The target is GFA, a glutathione-dependent formaldehyde-activating protein from Hyphomicrobiales.

Target sequence: MAYMSSTELNLPLTGGCQCGQLRYRVTVQPLTLYCCHCTECQGQSSSAFGMSLRVPADGVQLEGRTASYHRDAENPLAVEGVFCPDCGTRVIHRGRGADSGSSIKAGTLDDKSWLKPVGHIWTSSAQPWVKLDGLLYDKQPDDSYAALIAAFSRS

Starting minibinder sequence: GSLSPAQRKREAELQPYLNLSAEEMAKARIEVERLIAQLTPEEARIIGKRFMAAWKARLAELEAEERNQ

Folding the sequences together gives this model.
Amino acid sequence: MAYMSSTELNLPLTGGCQCGQLRYRVTVQPLTLYCCHCTECQGQSSSAFGMSLRVPADGVQLEGRTASYHRDAENPLAVEGVFCPDCGTRVIHRGRGADSGSSIKAGTLDDKSWLKPVGHIWTSSAQPWVKLDGLLYDKQPDDSYAALIAAFSRS
Amino acid sequence: GSLSPAQRKREAELQPYLNLSAEEMAKARIEVERLIAQLTPEEARIIGKRFMAAWKARLAELEAEERNQ
């Protein structure tokens, strides 16, 4: 049985919140898939790390009601956390400006079977029991995610 | 530098995208991301980093020019 590579996906990818009222479709090839180990992502995910599928800004369609959390409400460029107001499931983080794009919270995809991150960011705060494979950054990537994008396309 | 001749050629292929107008850059964003995706991870840490920094700086410059008009 042949396994599909993480870079050859059947679009659209679909997912949504736990209660089903907030749904999304990813209509373009994702740019990359990685784990963030910063303490904010640990807290937000209630887990050892958050897993993000990075998608071009215009490649995500949402249906249903949304609520938003802004980590720094006074910074208009701050990352927006998009979640279901009914069940609380965080589905997307959206940025603005030149580094804008959407990060799908990958655990909310309907089909999770293909998920294999190509790297890890903020490993300086990673929980020590977690095995870190692939590309590693101790903090925020200084290459605007270029190496993670390249690794994903070749995996 | 540490770039091979082939890697310098790949970097040169990206340079025309830095000479686009704001409207052209908006239309070319997906193609730029596709070109970055064709690099190896090692190339991306060098070539991609430099190019993406220049791309972002150019967009910010053009957006500032629009606001002053």
């Amino acid at each position: 049985m042949a396994y599909m590579s993480s870079t050859e996906l059947n679009l659209p990818l679909t997912g949504g919140c736990q209660c089903g009222q907030l749904r999304y479709r990813v209509t373009v090839q994702p740019l990359t898939l990685y784990c963030c180990h910063c303490t904010e992502c640990q807290g937000q995910s209630s887990s050892a790390f958050g897993m993000s599928l990075r998608v071009p800004a215009d490649g995500v369609q949402l249906e249903g009601r949304t609520a938003s959390y802004h980590r720094d409400a006074e910074n208009p460029l701050a990352v927006e956390g998009v979640f279901c107001p009914d069940c609380g499931t965080r589905v997307i983080h959206r940025g603005r400006g030149a580094d804008s794009g959407s990060s799908i919270k990958a655990g909310t995809l309907d089909d999770k079977s293909w998920l294999k991150p190509v790297g890890h960011i903020w490993t300086s705060s990673a929980q020590p029991w977690v095995k870190l494979d692939g590309l590693l950054y101790d903090k925020q990537p200084d290459d605007s995610y270029a190496a993670l994008i390249a690794a994903f396309s070749r995996s | 530098g540490s770039l091979s001749p082939a890697q310098r050629k790949r970097e040169a292929e990206l340079q025309p995208y830095l000479n686009l107008s704001a409207e052209e850059m908006a239309k070319a964003r997906i193609e730029v991301e596709r070109l970055i995706a064709q690099l190896t991870p090692e190339e991306a840490r060098i070539i991609g980093k430099r190019f993406m920094a220049a791309w972002k700086a150019r967009l910010a410059e053009l957006e500032a020019e629009e606001r002053n008009q």

All the structures and binding effects described here came from computer prediction, and none was measured in a laboratory.

The first round changed the binder's third helix with P41N, and predicted binding was weaker. Pro41 had rested against the target's Leu135, Ala150 and Ala151, a nonpolar patch where a strand meets a helix. With asparagine there, the binder could no longer be placed on the target with confidence. Proline offers a compact, rigid hydrocarbon ring, whereas asparagine has an amide that needs hydrogen-bond partners, so the patch probably suited the original residue better. The starting design remained the baseline.

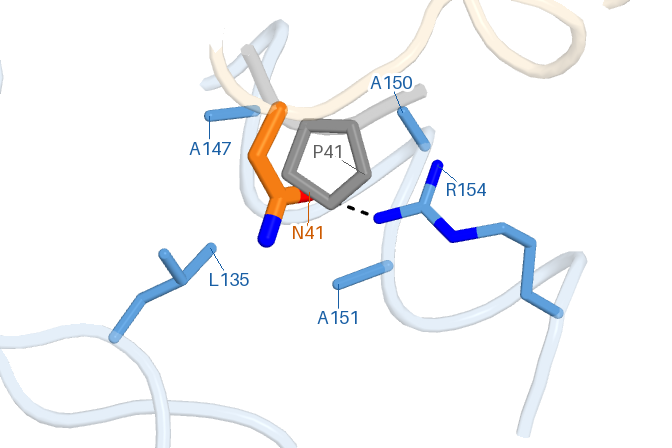
P41N near the target's Leu135, Ala150 and Ala151, with the old side chain in gray, the new one in orange and target residues in blue. In every panel, a dashed line is a polar contact in that particular model; only those that persist from model to model count as bonds in the text.

Next came A44V, a turn further along the same helix, which was inferior by the score. The binder's Ala44 had sat against Ala146 and Ala147 of the target, and the valine variant had no reliable docked position. Alanines facing each other let two helices approach closely. Valine is also nonpolar, but its branch next to the backbone may have been too much for that gap.

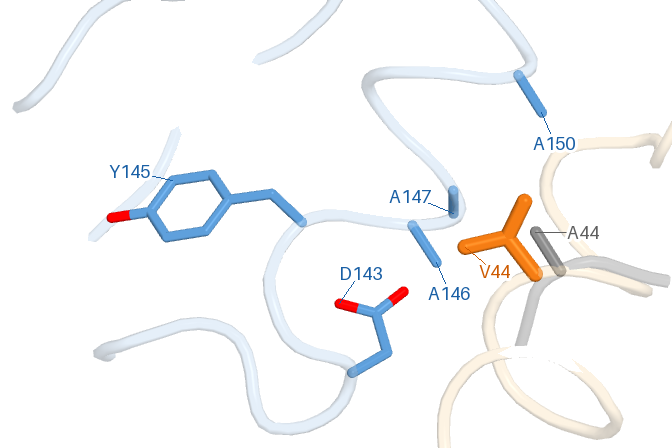
A44V laid onto the earlier design's pose, beside the target's Ala146, Ala147 and Ala150.

Round three combined I36H in the second helix with A44Q, and predicted affinity decreased. Both original residues had touched the target's Ala146, and again the prediction failed to settle on a convincing complex. Histidine and glutamine would bring polar groups to a surface made of methyl groups, and glutamine, like valine, is larger than the alanine it replaced. Either change could have been responsible, and both were dropped.

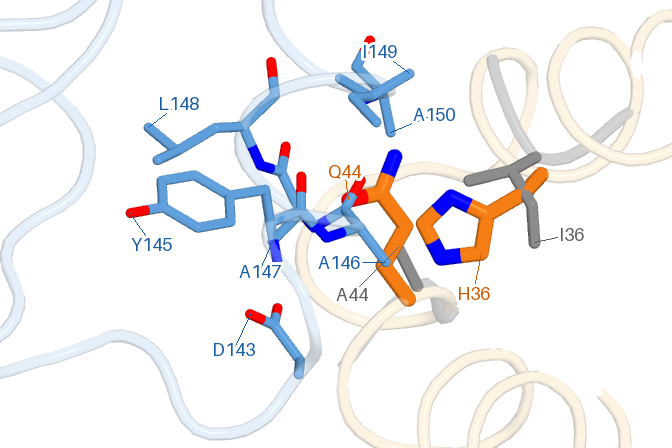
I36H and A44Q laid onto the earlier design's pose, near the target's Ala146, Ala147 and Ile149.

With E33L, in the second helix, predicted binding was stronger. The binder's Glu33 had lain against the target's Leu31, putting a charged side chain beside a greasy one. Leucine kept that contact and was presumably the better chemical match, since it pays little penalty for leaving water. Elsewhere, the binder's Arg45 gained a hydrogen bond to the backbone of the target's Leu136, while the binder's Lys56 moved off the target's Ala98. E33L became part of the baseline.

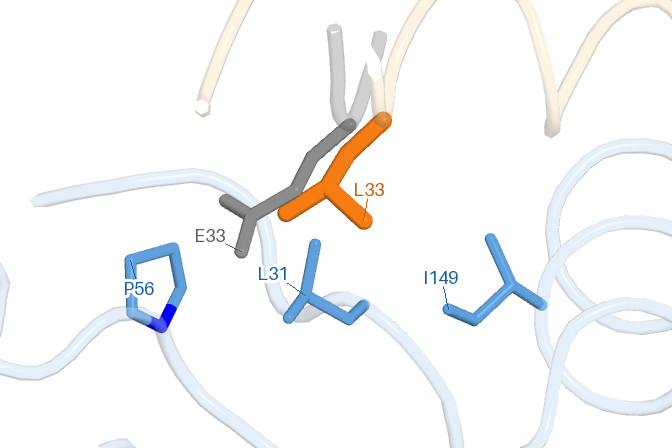
E33L with the target's Leu31, Pro56 and Ile149.

Round five tried A37Q, one helical turn away, and the result was inferior by the score. The backbone of the binder's Ala37 had made a hydrogen bond to the target's Ser153. Glutamine preserved it and added side-chain packing against Ile149 and Ser153, but the binder's Leu33 lost touch with the target's Leu31. The longer, polar side chain may have gained its own contacts at the expense of a more useful nonpolar one. Alanine stayed.

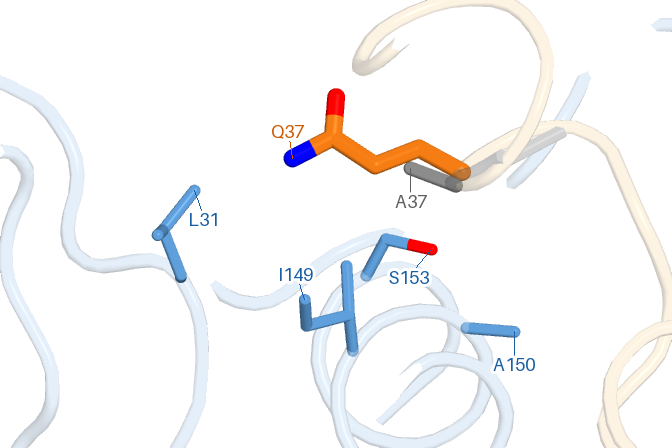
A37Q among the target's Leu31, Ile149, Ala150 and Ser153.

R29Q, earlier in the second helix, left predicted affinity essentially unchanged. The binder's Arg29 had bonded to the backbone of the target's Ser100 in the starting design, but in the current baseline it only grazed Pro56, Asp99 and Ser100. Glutamine made no lasting contact at all. There was apparently little to lose here in this pose, and the baseline kept its arginine.

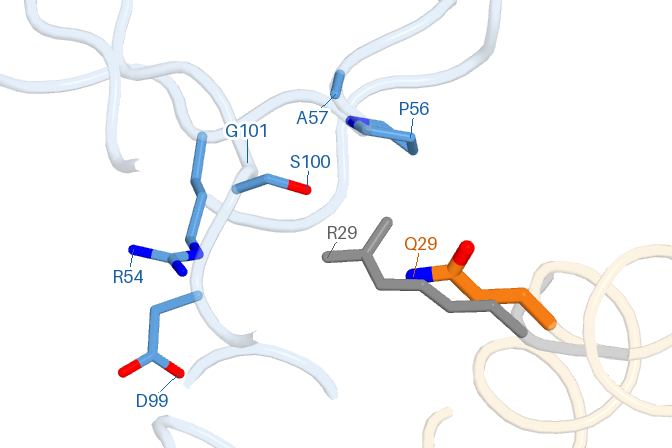
R29Q near the target's Pro56, Asp99 and Ser100.

Round seven moved to the first helix with Q7M, and predicted affinity increased greatly. Neither glutamine nor methionine at this position had a steady contact with the target, yet the interface shifted. The binder's Leu33 left the target's Leu31 for Ser144 and Ala146, and the binder's Arg29 formed a hydrogen bond to Ser144. Meanwhile, binder residues Ala37 and Ala44 lost their respective links to Ser153 and Ala147.

Methionine may have altered how the binder's own helices packed, and thus how they were presented to the target, but the contacts alone did not account for so large a gain. Q7M was carried forward.

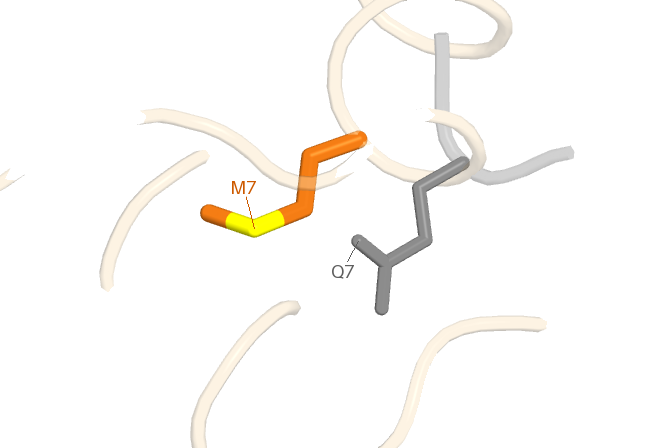
Q7M, with no target residue close enough to be drawn.

Predicted binding was far weaker after E43Q, in the third helix. This position also made no steady contact with the target, before or after. Even so, the shifts of the previous round were reversed: the binder's Leu33 returned to the target's Leu31, binder residues Ala37 and Ala44 recovered their old contacts, and the new links to Ser144 and Ala146 disappeared. Glutamate's charge might have helped hold the binder in the more favorable arrangement, though that is only an inference. Glu43 was retained.

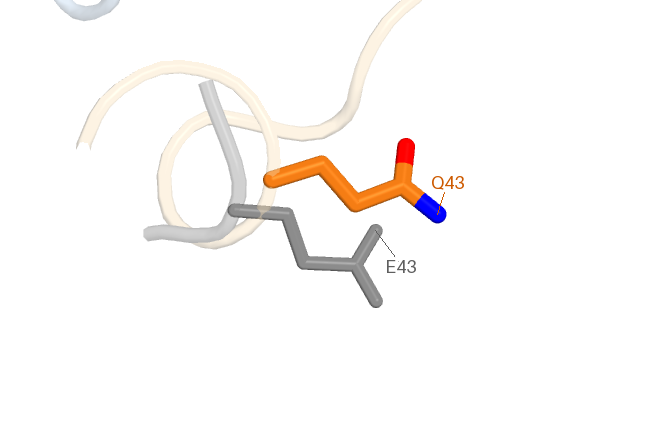
E43Q, shown without target residues because none lies near enough.

Round nine paired I30L with Q38F, both in the second helix, and was far inferior by the score. The binder's Ile30 had packed against the target's Pro56, whereas leucine only brushed Leu31. Gln38 had used its backbone to hydrogen-bond with the target's Arg154, and phenylalanine lost that bond, making just glancing contact with Met1 and Arg154. The binder's Ala37 also came away from the target's Ile149 and Ala150, and its Met52 from Asp143. The end of the second helix seemed to have loosened from the target, but the blame could not be divided between the changes. Neither was kept.

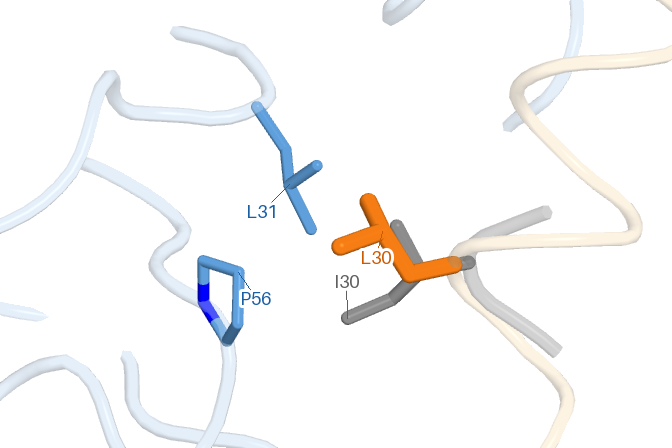
I30L beside the target's Leu31 and Pro56.

Round ten brought R10I in the first helix together with R34M in the second, and predicted affinity increased. Neither arginine had made steady contact with the target. Ile10 remained out of contact, while Met34 lightly touched the target's Leu31, Ile149 and Ser153. The binder's Leu33 lost its contact with Ala146, and its Met52 lost the one with Asp143.

Replacing long, charged side chains with nonpolar ones could have improved the binder's internal packing or suited the greasy edge of the site. The contacts offered no clear explanation, and neither change was tested alone. Both entered the baseline.

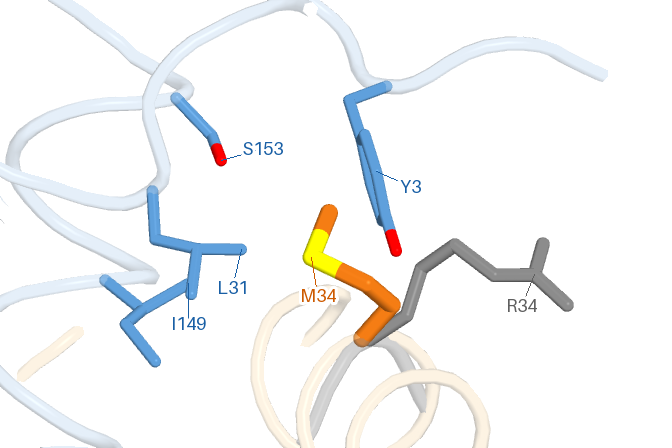
R34M near the target's Tyr3, Leu31, Ile149 and Ser153.

Shortening a side chain with I30A gave weaker predicted binding. By now the binder's Ile30 only skimmed the target's Leu31, and alanine had no steady contact. The binder's Leu33 regained the target's Ala146, but this did not compensate. So faint a lost contact hardly explained the result, and isoleucine may also have been supporting the binder's own structure. It stayed in place.

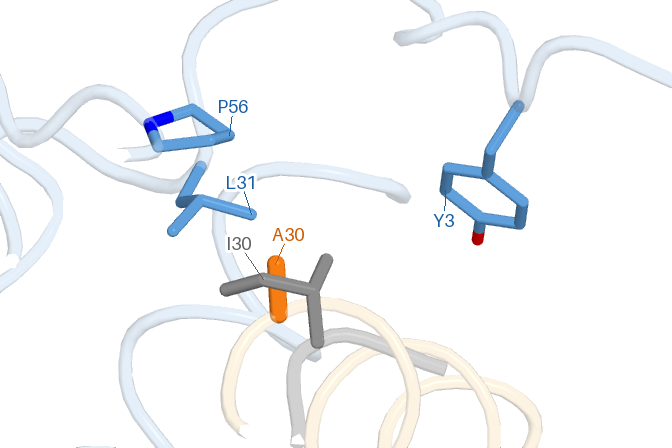
I30A with the target's Tyr3, Leu31 and Pro56.

L39W, in the loop joining the second and third helices, was inferior by the score. The binder's Leu39 had hydrogen-bonded to the target's Arg154 through its backbone, and tryptophan did exactly the same. The large ring added no contact with the target. Perhaps it fitted less comfortably within the binder's turn, but the interface showed no cause for the decline, and the baseline was unchanged.

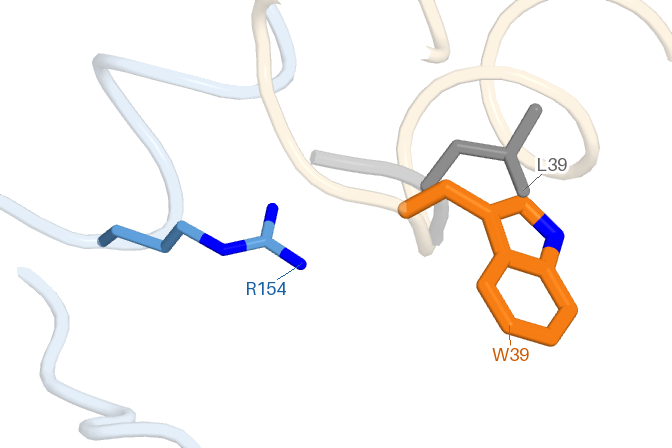
L39W next to the target's Arg154.

In round thirteen, A37G and R45H were made together, and predicted affinity decreased sharply. The binder's Ala37 had packed against the target's Ile149 and Ala150, whereas glycine scarcely reached Ala150 and Ser153. The binder's Arg45 had lain along the target's Tyr137 and Ala147 while bonding to the backbone of Leu136. Histidine gave up all of these for packing and a hydrogen bond with Asp143. The binder's Leu33 picked up Ala146 again.

Each change had a plausible cost. Glycine removes a packing methyl group and tends to destabilize helices, and histidine lacks the reach of arginine. Their separate effects were unknown, and both were discarded.

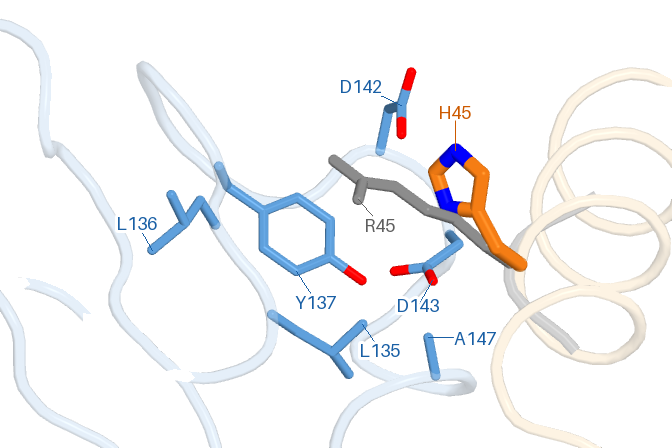
R45H among the target's Leu136, Tyr137, Asp143 and Ala147.

The pairing of L33M with K49H made predicted binding weaker. The binder's Leu33 had been resting on the target's Ile149, and methionine kept that contact while extending to Ser144. In the third helix, Lys49 had formed a salt bridge with the target's Asp142. Histidine still packed there and made a hydrogen bond, but the salt bridge was gone, as expected for a side chain that is mostly uncharged at neutral pH. That loss was a likely contributor, although the more flexible methionine could also have played a part. Leu33 and Lys49 remained.

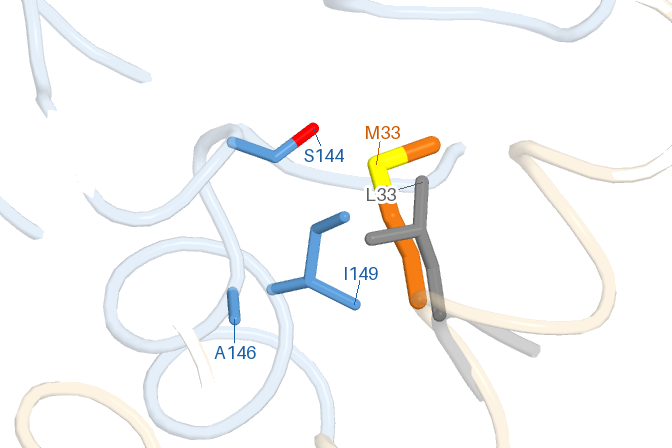
L33M beside the target's Ser144, Ala146 and Ile149.

I36F, in the second helix, proved far inferior by the score. Phenylalanine touched the target's Ala146 just as isoleucine had, but its neighbors lost their hold. The binder's Ala37 separated from the target's Ile149 and Ala150, and the backbone of its Gln38 no longer bonded to Arg154. The bulky ring probably wedged the helices apart. This suggested that being nonpolar was not enough at this position, and that shape mattered too. The baseline kept Ile36.

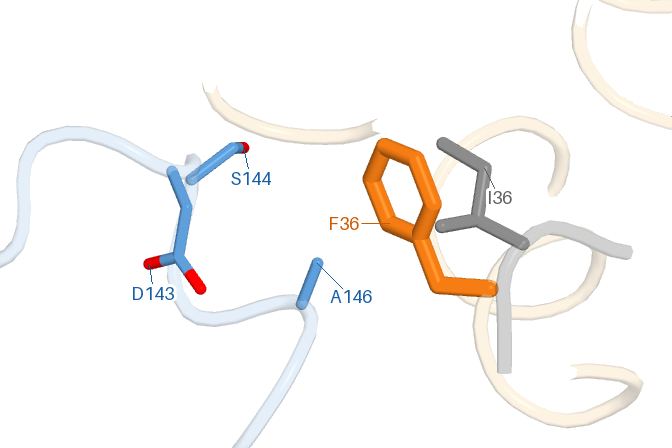
I36F with the target's Asp143, Ser144 and Ala146.

Round sixteen introduced R29Y and A37Y, and predicted binding was much weaker. In the current baseline, the binder's Arg29 formed a salt bridge with the target's Asp99 and a hydrogen bond to the backbone of Ala98, despite sitting near the similarly charged Arg54. The binder's Ala37 lay against the target's Ile149 and Ala150. With both tyrosines present, no trustworthy binding position emerged. One removed a charge pairing and the other put a large ring into a seemingly tight space, so either might have disrupted the complex. The pair was not adopted.

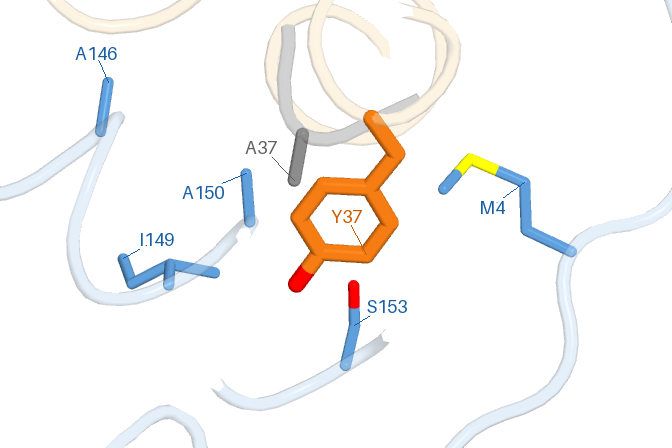
A37Y near the target's Ala146, Ile149, Ala150 and Ser153.

With I30K, predicted affinity decreased. The binder's Ile30 had been only loosely in touch with the target's Leu31, while lysine packed against Pro56. The binder's Leu33 and Met52 also recovered their respective contacts with the target's Ala146 and Asp143, so the decline came despite added contacts. A charged side chain may have been a poor match for these nonpolar surroundings. Taken with the alanine result, this pointed to a preference for isoleucine's nonpolar bulk, and the change was set aside.

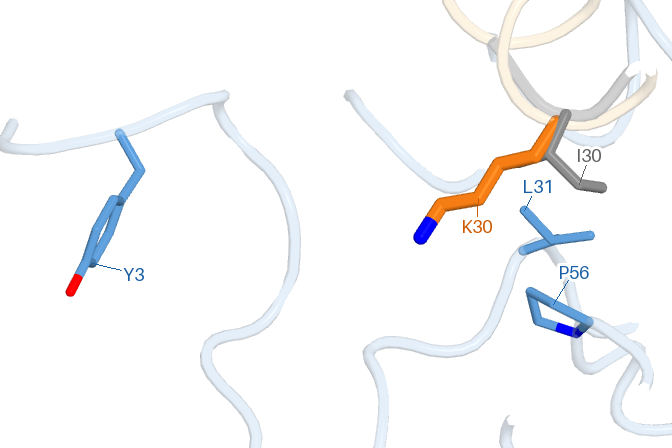
I30K near the target's Tyr3, Leu31 and Pro56.

The best design overall was therefore the baseline from round ten, carrying Q7M, R10I, E33L and R34M. Its predicted binding was far stronger than that of the starting design, and its interface was modelled with confidence.

Final sequence: GSLSPAMRKIEAELQPYLNLSAEEMAKARIEVLMLIAQLTPEEARIIGKRFMAAWKARLAELEAEERNQ

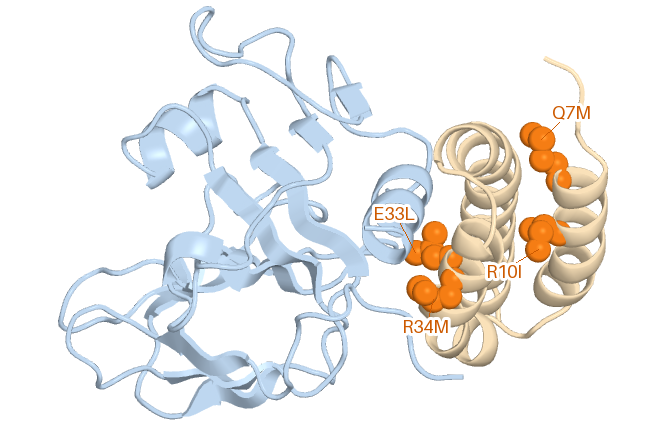
The whole final complex, with the target in pale blue, the binder in pale orange and the side chains that differ from the start as orange spheres.

For this target, the predictions favored a close nonpolar fit against the helix running from Ala146 to Arg154. On the binder, that meant leucine at position 33 against Ile149, isoleucine at 36 against Ala146, small alanines at 37 and 44, and proline at 41 on the patch around Leu135. The backbone of binder residues 38 and 39 stayed within hydrogen-bonding reach of the target's Arg154, and Met52 rested on the target's Ser144.

Around this core, the favored design used long, positively charged side chains: Arg45 reaching the target's Leu136 backbone and Tyr137, Lys49 pairing with Asp142, and Arg29 pairing with Asp99. Their individual importance was less certain, since they were mostly changed alongside other residues and Arg29 was replaceable in an earlier pose. At the margins and away from the interface, the predictions favored Met7, Ile30, Leu39, Glu43 and the combination of Ile10 with Met34.

The changes to avoid, by these predictions, were extra bulk at binder positions 36, 37, 39 and 44, polar or charged groups against the nonpolar surface, and loss of the charge at 43. An added contact was no guarantee of stronger predicted binding when the rest of the fit could shift with it.